Mutating an antibody against a Chloroflexota Se/S carrier-like domain

The surface this antibody covered was a helix and the strands beside it, where acidic and basic side chains bordered a small hydrophobic patch. It belonged to a putative Se/S carrier protein-like domain-containing protein from Chloroflexota. Every structure and outcome here came from prediction, and no binding was measured.

Target sequence: MAKTFSVLLFHTSSHAIRAEKLLEEKGTACKLIPVPRHLSSDCGVCVRVRRQDRDKAEKLLEGAGVEVVEVHDL

Starting antibody Fv: VH: EVQLLESGGDLIQPGGSLRLSCAASGVTVSSYGMSWVRQAPGKGLEWVSIIWPEGDTYYADSVKGRFTISRDNSKNTLYLQMHSLRAEDTAVYYCARVWSGSELDVWGKGTTVTVSS VL: DIVMTQSPSFLSASVGDRVTITCRASQGDDDDAAWYQQKPGKAPKLLIQATFILRSGVPSRFSGSGSGTEFTLTISSLQPEDFATYYCQQDDGSSITFGQGTKVEIK

Computed backbone of the complex, before any changes:
């Protein structure tokens, strides 16, 4: 079964890096990746999570005060 | 203070078997992907195997069917069981923690396996 | 499997030089790369993740760029401690692939 992902976008690369660290430390599988080109023409990073973990990841980040700007299912 | 320490490397004849260990401290091995990477003398890095927190395992084609990655969570230790060893398996074997889905951010010092007649 | 080819395989440079190492993937499956530095007798050290994000403690003279099948590592002003072998890396979701390495030596 092919894996399905969601990406979480942030205000800055620093927010994305902080988010990645938090999710990794809380045991949520994630990856810091360049923002997919179809979502932004700017060079930046976002956090990719498994689609099944999207809601959990958002809640973890909200509880830690890290604002997710956009969420996209891939 | 995450530290990884490999052991079990040895000189062994072709066709032999060997088990490598990777003792971890400052990190729980079951909480992260863990990987083996090897480096033949004078050569580049070659990924060998990975085990994920859920228990899924993956192997390089060059070692499939001969090597098995596993872990013992009670000992916080990663293993690589090697069978049917060949001269081309001669290398320093590193264990490493997977970060961010595929990046190896903490490495051990390596343990040397030499397969020679 | 993805094949990662680095260029050059070897380069000789002086302190202060700008050095560029290129990594090319045989397939453009995904657009992300990591970079590692390895000194003789030592384990590799992760320098760059997500193509251009420096790991904590990595000097700002290091930078990464690229997309698709081509990625670069640049050292803007080479220092004595930068003489090492550099590896790029990608994954396909289950497997990890390294480039063959680029050895940077003092001229």
């Amino acid at each position: 079964m092919a894996k399905t992902f969601s990406v979480l976008l942030f205000h800055t690369s620093s927010h994305a890096i902080r988010a990645e660290k938090l999710l990794e430390e809380k045991g949520t599988a994630c990856k810091l990746i360049p923002v997919p080109r179809h979502l932004s023409s700017d060079c930046g990073v976002c956090v990719r999570v498994r689609r099944q973990d999207r809601d959990k990841a958002e809640k973890l980040l909200e509880g830690a005060g890290v604002e997710v700007v956009e969420v996209h299912d891939l | 203070e995450v530290q990884l320490l490999e052991s079990g490397g040895d000189l062994i004849q072709p066709g032999g078997s060997l088990r490598l260990s990777c003792a971890a401290s400052g990190v729980t091995v079951s909480s992260y992907g863990m990987s083996w990477v090897r480096q033949a003398p004078g050569k580049g890095l070659e990924w060998v195997s990975i085990i994920w927190p859920e228990g899924d395992t993956y192997y390089a084609d060059s070692v499939k069917g001969r090597f098995t990655i596993s872990r013992d969570n009670s000992k916080n230790t990663l293993y690589l069981q090697m069978h049917s060893l060949r001269a081309e398996d001669t290398a320093v074997y590193y264990c490493a923690r997977v970060w961010s889905g595929s990046e190896l951010d903490v490495w051990g010092k390596g343990t040397t396996v030499t397969v020679s007649s | 499997d993805i094949v990662m080819t680095q260029s050059p395989s070897f380069l000789s440079a002086s302190v202060g030089d700008r050095v560029t190492i290129t990594c090319r993937a045989s397939q453009g499956d995904d657009d992300d790369a990591a970079w590692y530095q390895q000194k003789p007798g030592k384990a590799p050290k992760l320098l760059i993740q997500a193509t251009f994000i420096l790991r904590s403690g990595v000097p700002s003279r290091f930078s990464g760029s690229g997309s698709g099948t081509e990625f670069t590592l640049t050292i803007s002003s080479l220092q004595p401690e930068d003489f090492a072998t550099y590896y790029c890396q990608q994954d396909d979701g289950s497997s990890i692939t390294f480039g063959q390495g680029t050895k940077v030596e003092i001229k």

Numbering runs sequentially along each chain, without an antibody numbering scheme. Antibody residues are labelled heavy-chain or light-chain, and all others are the target's.

At the start, the heavy-chain CDR3 loop lay against E20, K21 and E24 on the helix and reached across to C30, K31 and L32. The light-chain CDR2 loop covered I17, L32, I33, P34, G44 and V45, while light-chain aspartates paired with K31. Each mutant was compared with the parent, meaning the best design up to that point.

Light-chain D91E was predicted to leave the antibody better able to bind. The aspartate, in CDR3, had formed a salt bridge with K31. Glutamate kept that bridge and also reached R48, probably because its extra methylene carried the same charge farther. Light-chain I53 lost its contact with I17, but the mutant still came out ahead and became the parent.

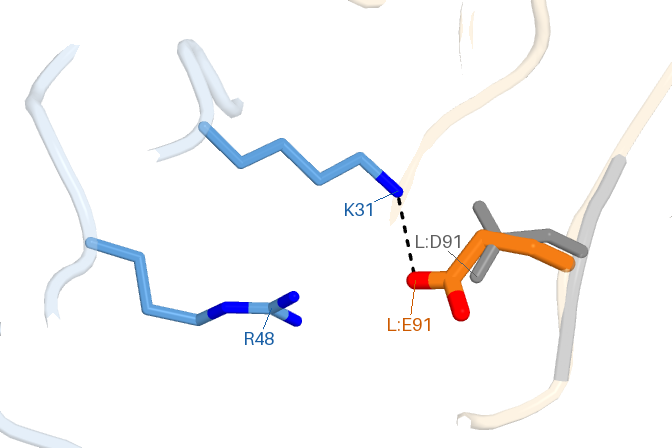
Light-chain D91E beside target K31 and R48, with the old side chain in gray, the new one in orange and target residues in blue. Each close-up shows one of several predicted models, with close polar atoms joined by dashes; the text counts only contacts that most of the models share.

With light-chain Q49Y, modelled binding dropped sharply. This framework glutamine had hydrogen-bonded to E20 while resting against L32, and with tyrosine there was no reliable placement of the antibody on the target. A rigid ring may have been too bulky for a spot that suited a slim, flexible amide.

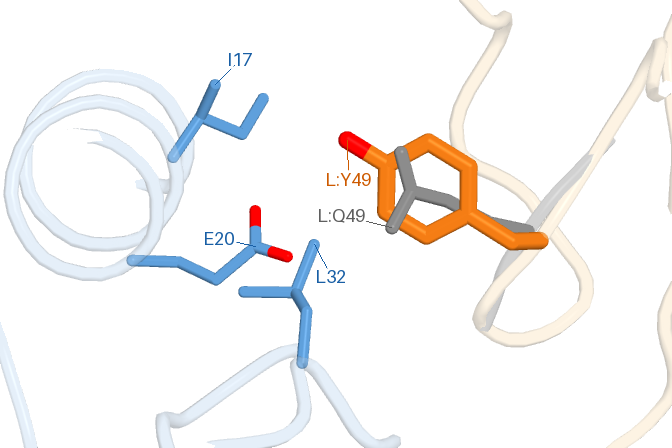
Light-chain Q49Y with target I17, E20 and L32.

Light-chain Q49N and A50F together were expected to worsen binding greatly, and the complex became uncertain. Asparagine kept the amide but may have been too short to reach E20. Phenylalanine put a large ring where the CDR2 alanine had fitted against L32 and I33. Either mutation could have been responsible.

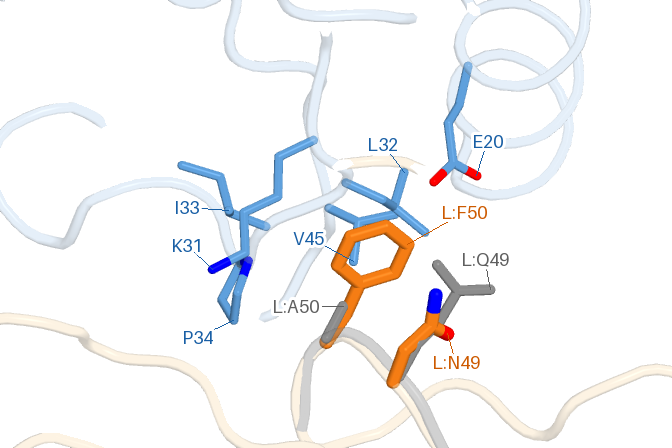
Light-chain Q49N and A50F, laid onto the parent's pose, with target E20, K31, L32, I33, P34 and V45.

The light-chain D31N mutant showed essentially unchanged binding in the prediction. This CDR1 aspartate had only grazed P34, and asparagine made no lasting contact. The charge seemed dispensable when a polar side chain of similar shape took its place. The parent was kept.

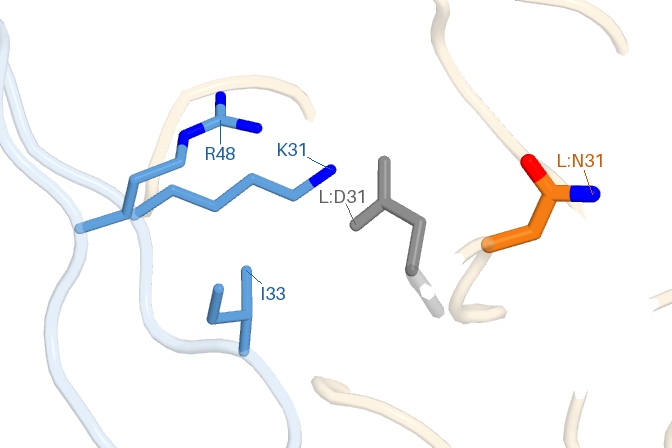
Light-chain D31N with target K31, I33 and R48.

Light-chain D31G combined with light-chain F52W was computed to reduce affinity by a wide margin. The CDR2 phenylalanine had lain against P34, G44 and V45, whereas tryptophan kept G44 and V45 but lost P34. Glycine made no stable contact and may have loosened CDR1. A poorly seated ring, a more mobile loop or both could explain the loss.

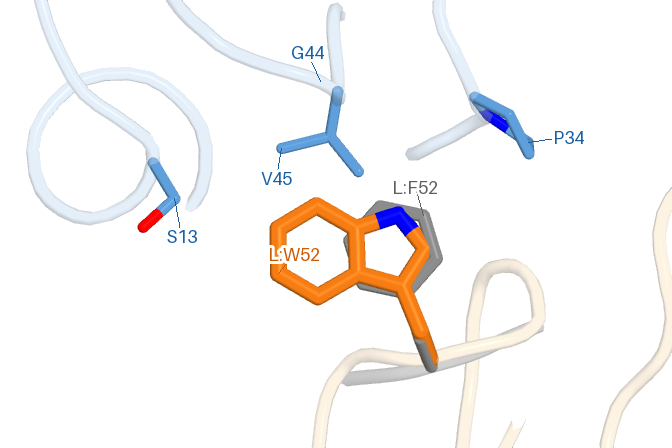
Light-chain F52W with target S13, P34, G44 and V45.

The sequence containing heavy-chain W99H and light-chain D32E was predicted to bind more loosely. The CDR3 tryptophan had hydrogen-bonded to E20 and spread across E20, K21 and E24. Histidine hydrogen-bonded to E20 and E24 but packed only against E24. The new light-chain glutamate preserved the salt bridge to K31 and the contact with P34, and light-chain D31 gained a bridge to R37. Reduced coverage of the helix was a plausible cause, though the mutations were not tested separately.

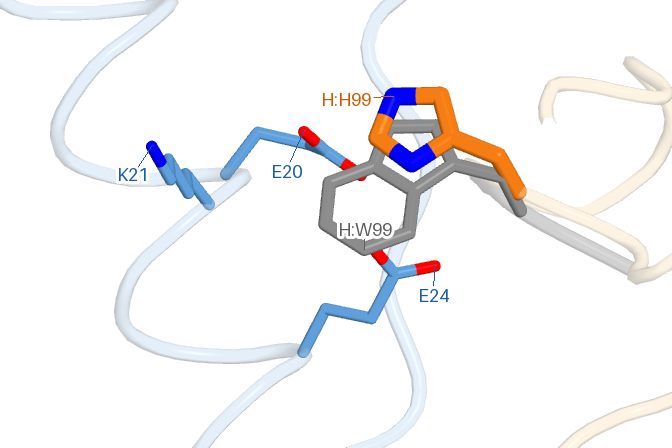
Heavy-chain W99H with target E20, K21 and E24.

Heavy-chain G101D with S102N left the antibody far less able to bind, according to the model, and no dependable pose emerged. In the parent, the glycine had made a backbone-to-backbone hydrogen bond with C30, and the serine had hydrogen-bonded to K31. Such a close approach may have left little room for larger side chains at either CDR3 position.

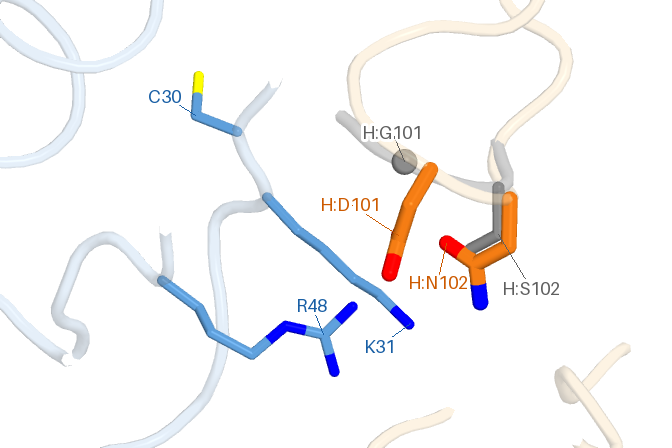
Heavy-chain G101D and S102N, laid onto the parent's pose, with target C30, K31 and R48.

When heavy-chain Y32W was tried, predicted binding held steady. The CDR1 tyrosine had brushed E24 and E25, and the larger tryptophan settled against E24. That added packing at the edge of the site apparently counted for little, and the mutation was not carried forward.

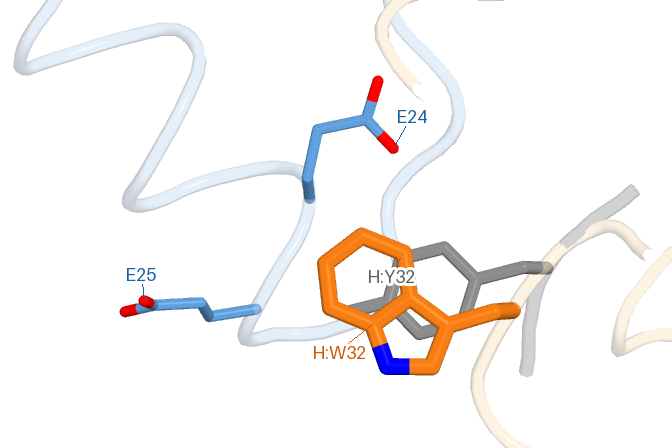
Heavy-chain Y32W with target E24 and E25.

Light-chain D30S was expected to leave binding about where it was. Neither the CDR1 aspartate nor the serine held a contact with the target, which probably explained the indifference. Light-chain I53 regained its contact with I17 without a clear benefit, so the parent stayed.

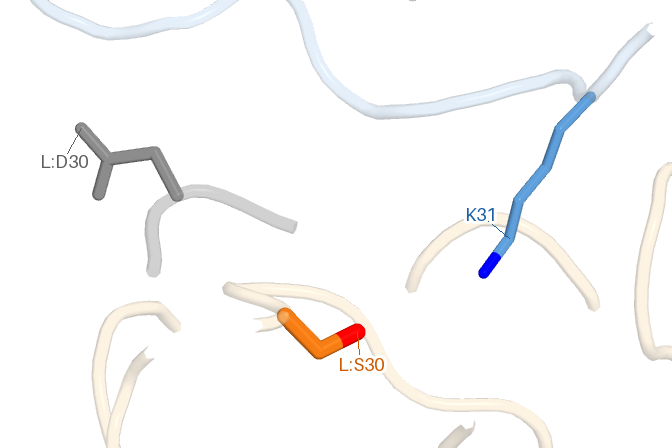
Light-chain D30S near target K31, with the parent laid onto the mutant's pose.

The mutant with heavy-chain E54D and W99Y showed much the same modelled binding as the parent. The CDR2 glutamate had bridged to R50 in the starting design but only skimmed it in the parent, as did the new aspartate. Tyrosine kept the hydrogen bond to E20 and the packing on E20 and E24, giving up K21, while light-chain D31 picked up a salt bridge to R37. A large ring with a hydrogen-bond donor seemed an adequate stand-in for tryptophan here. Neither mutation was kept.

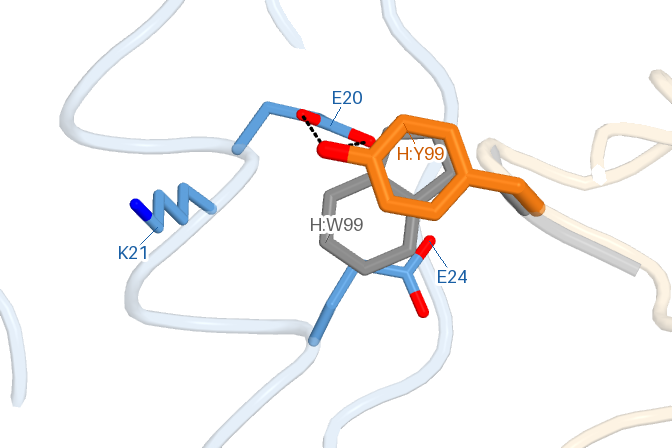
Heavy-chain W99Y with target E20, K21 and E24.

Heavy-chain G101M paired with light-chain A50M came out as strongly affinity-reducing in the prediction, with no trustworthy complex. Both put a long side chain where a tiny residue had sat close to the target, the glycine at C30 and the alanine at L32 and I33. Crowding was a likely reason, but it could not be pinned on either site.

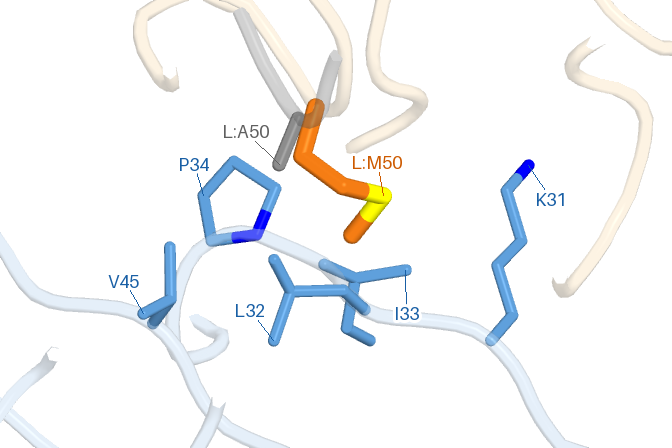
Light-chain A50M, laid onto the parent's pose, with target K31, L32, I33, P34 and V45.

The sequence containing light-chain D31I was computed to bind far more loosely, and its position on the target became unclear. The aspartate's glancing contact with P34 did not explain so large an effect. Since asparagine had been tolerated, a branched, hydrophobic side chain may have disturbed the shape of CDR1 or suited its polar surroundings poorly.

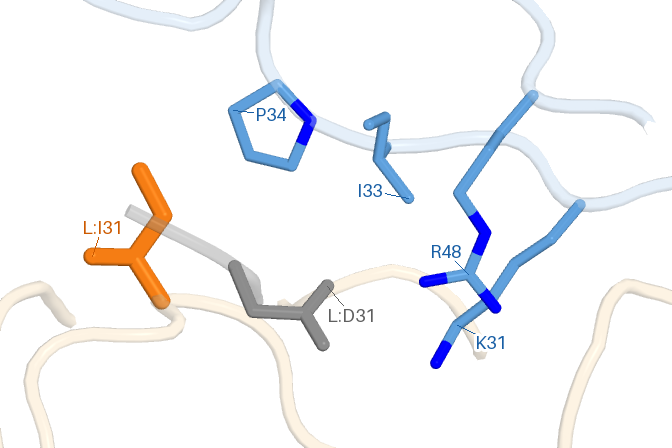
Light-chain D31I with target K31, I33, P34 and R48.

Heavy-chain G101K with light-chain D31F was predicted to leave the antibody much less able to bind, and it gave no convincing pose. Lysine brought bulk to the backbone contact with C30, along with a positive charge near K31 and R48. Phenylalanine placed a hydrophobic group where isoleucine had already fared badly. Either might have been enough.

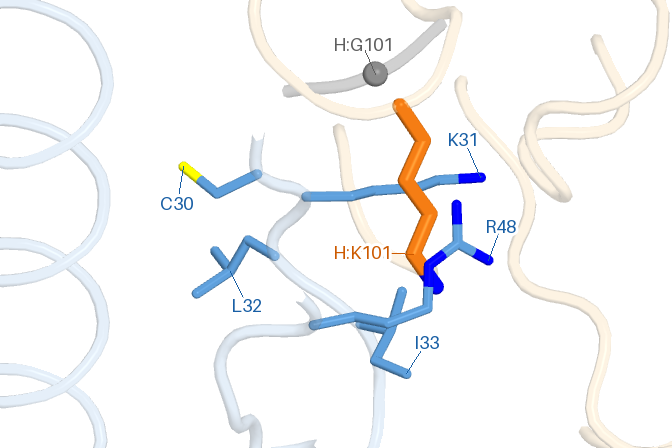
Heavy-chain G101K, laid onto the parent's pose, with target C30, K31, L32, I33 and R48.

With light-chain F52H, binding fell in the model. Phenylalanine had covered P34, G44 and V45, but histidine lost P34 and made only faint contact with G44 and V45. Light-chain I53 recovered I17, which did not make up the difference. The smaller, more polar ring was probably a poorer match for this nonpolar patch.

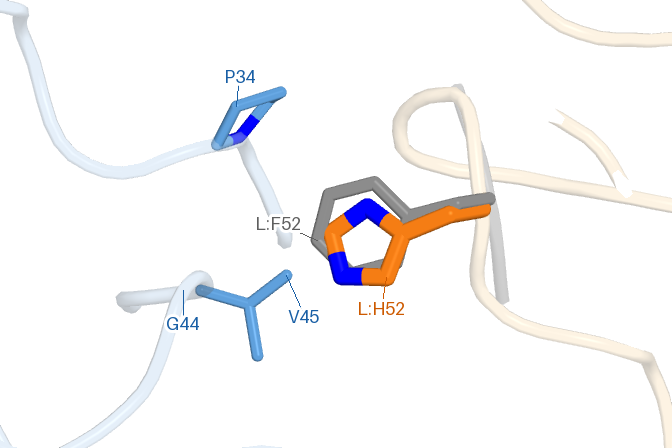
Light-chain F52H with target P34, G44 and V45.

Heavy-chain S100A was expected to worsen binding severely, and the antibody no longer docked with any certainty. The CDR3 serine had hydrogen-bonded to E20 and to the backbone of L32, while its own backbone bonded to E24. Alanine lacks only the hydroxyl, so that group, linking helix and strand, appeared to be a key anchor.

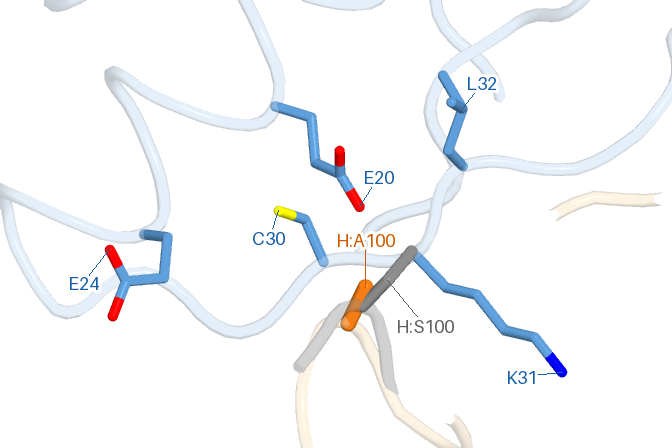
Heavy-chain S100A with target E20, E24, C30, K31 and L32.

The mutant with heavy-chain Y32D and W99F showed far poorer predicted binding and no well-defined complex. Aspartate put a negative charge near E24 and E25, where tyrosine had touched only lightly. Phenylalanine could not donate the hydrogen bond to E20 that tryptophan, histidine and tyrosine had all supplied. Repulsion and the missing donor were both reasonable suspects.

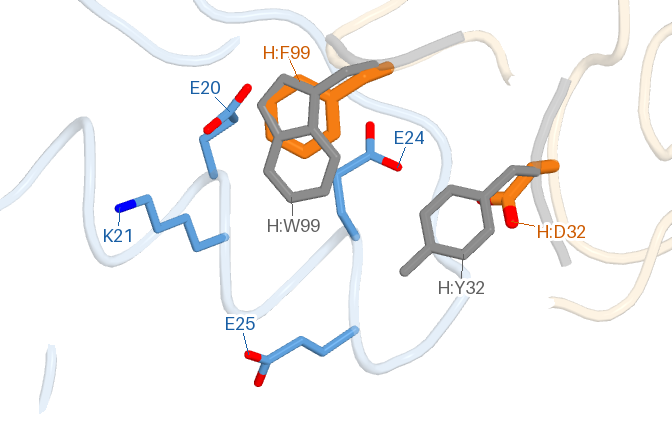
Heavy-chain Y32D and W99F with target E20, K21, E24 and E25.

Heavy-chain E54K together with E103Y was computed to enhance affinity greatly. The CDR3 glutamate at 103 had hardly met K31, whereas tyrosine packed against it and hydrogen-bonded to the backbone of L32. Heavy-chain S100 also gained packing on E20, and light-chain D30 formed a salt bridge with K31. The lysine at heavy-chain 54 sat near the like charge of R50, which would normally be unfavorable. The tyrosine was therefore the likelier source of the gain, though neither mutation was tested alone. Both were kept.

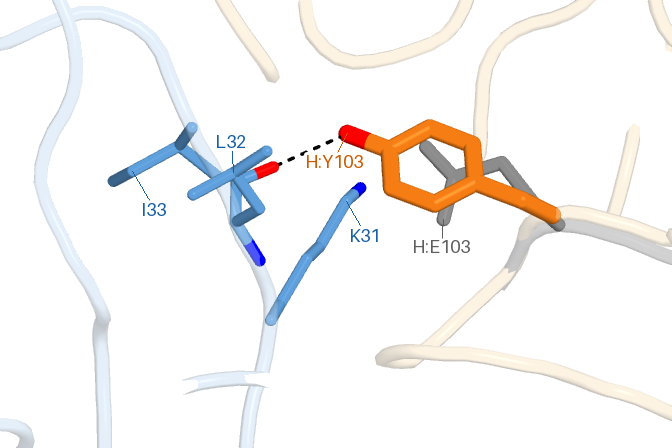
Heavy-chain E103Y with target K31, L32 and I33.

That mutant was the best design overall. It carried light-chain D91E with heavy-chain E54K and E103Y, had a confidently modelled interface, and was predicted to bind far better than the starting antibody.

Final antibody Fv: VH: EVQLLESGGDLIQPGGSLRLSCAASGVTVSSYGMSWVRQAPGKGLEWVSIIWPKGDTYYADSVKGRFTISRDNSKNTLYLQMHSLRAEDTAVYYCARVWSGSYLDVWGKGTTVTVSS VL: DIVMTQSPSFLSASVGDRVTITCRASQGDDDDAAWYQQKPGKAPKLLIQATFILRSGVPSRFSGSGSGTEFTLTISSLQPEDFATYYCQQEDGSSITFGQGTKVEIK

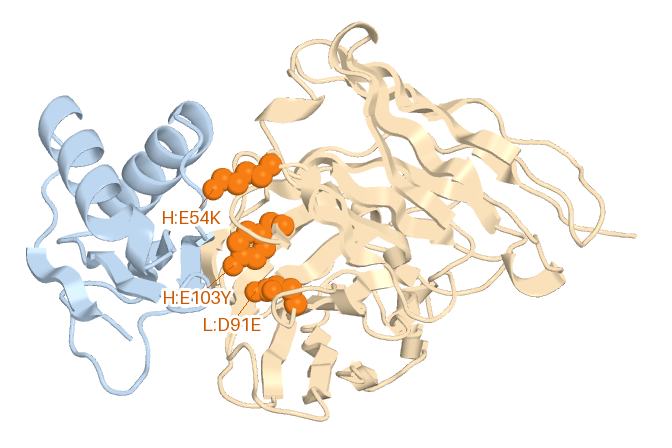
The final complex, with the target in pale blue, the antibody in pale orange and side chains that differ from the start as orange spheres.

On the helix side of this target, the predictions favored hydrogen-bond donors facing E20: serine at heavy-chain 100, glutamine at light-chain 49, and a large ring such as tryptophan or tyrosine at heavy-chain 99. Around K31 they favored acidic partners, including aspartate at light-chain 32 and a glutamate at light-chain 91 long enough to reach R48. The best design also laid heavy-chain Y103 against K31, bonded to the backbone of L32. The nonpolar patch was best served by phenylalanine at light-chain 52, alongside light-chain A50 and I53.

The predictions argued against removing the hydroxyl at heavy-chain 100, placing tyrosine at light-chain 49, histidine at light-chain 52, or a hydrophobic residue at light-chain 31. Every mutant that enlarged heavy-chain G101 or light-chain A50 also fared badly, though always with another mutation present. The safer course was to keep those positions small, so that the antibody could lie close against the target's strand.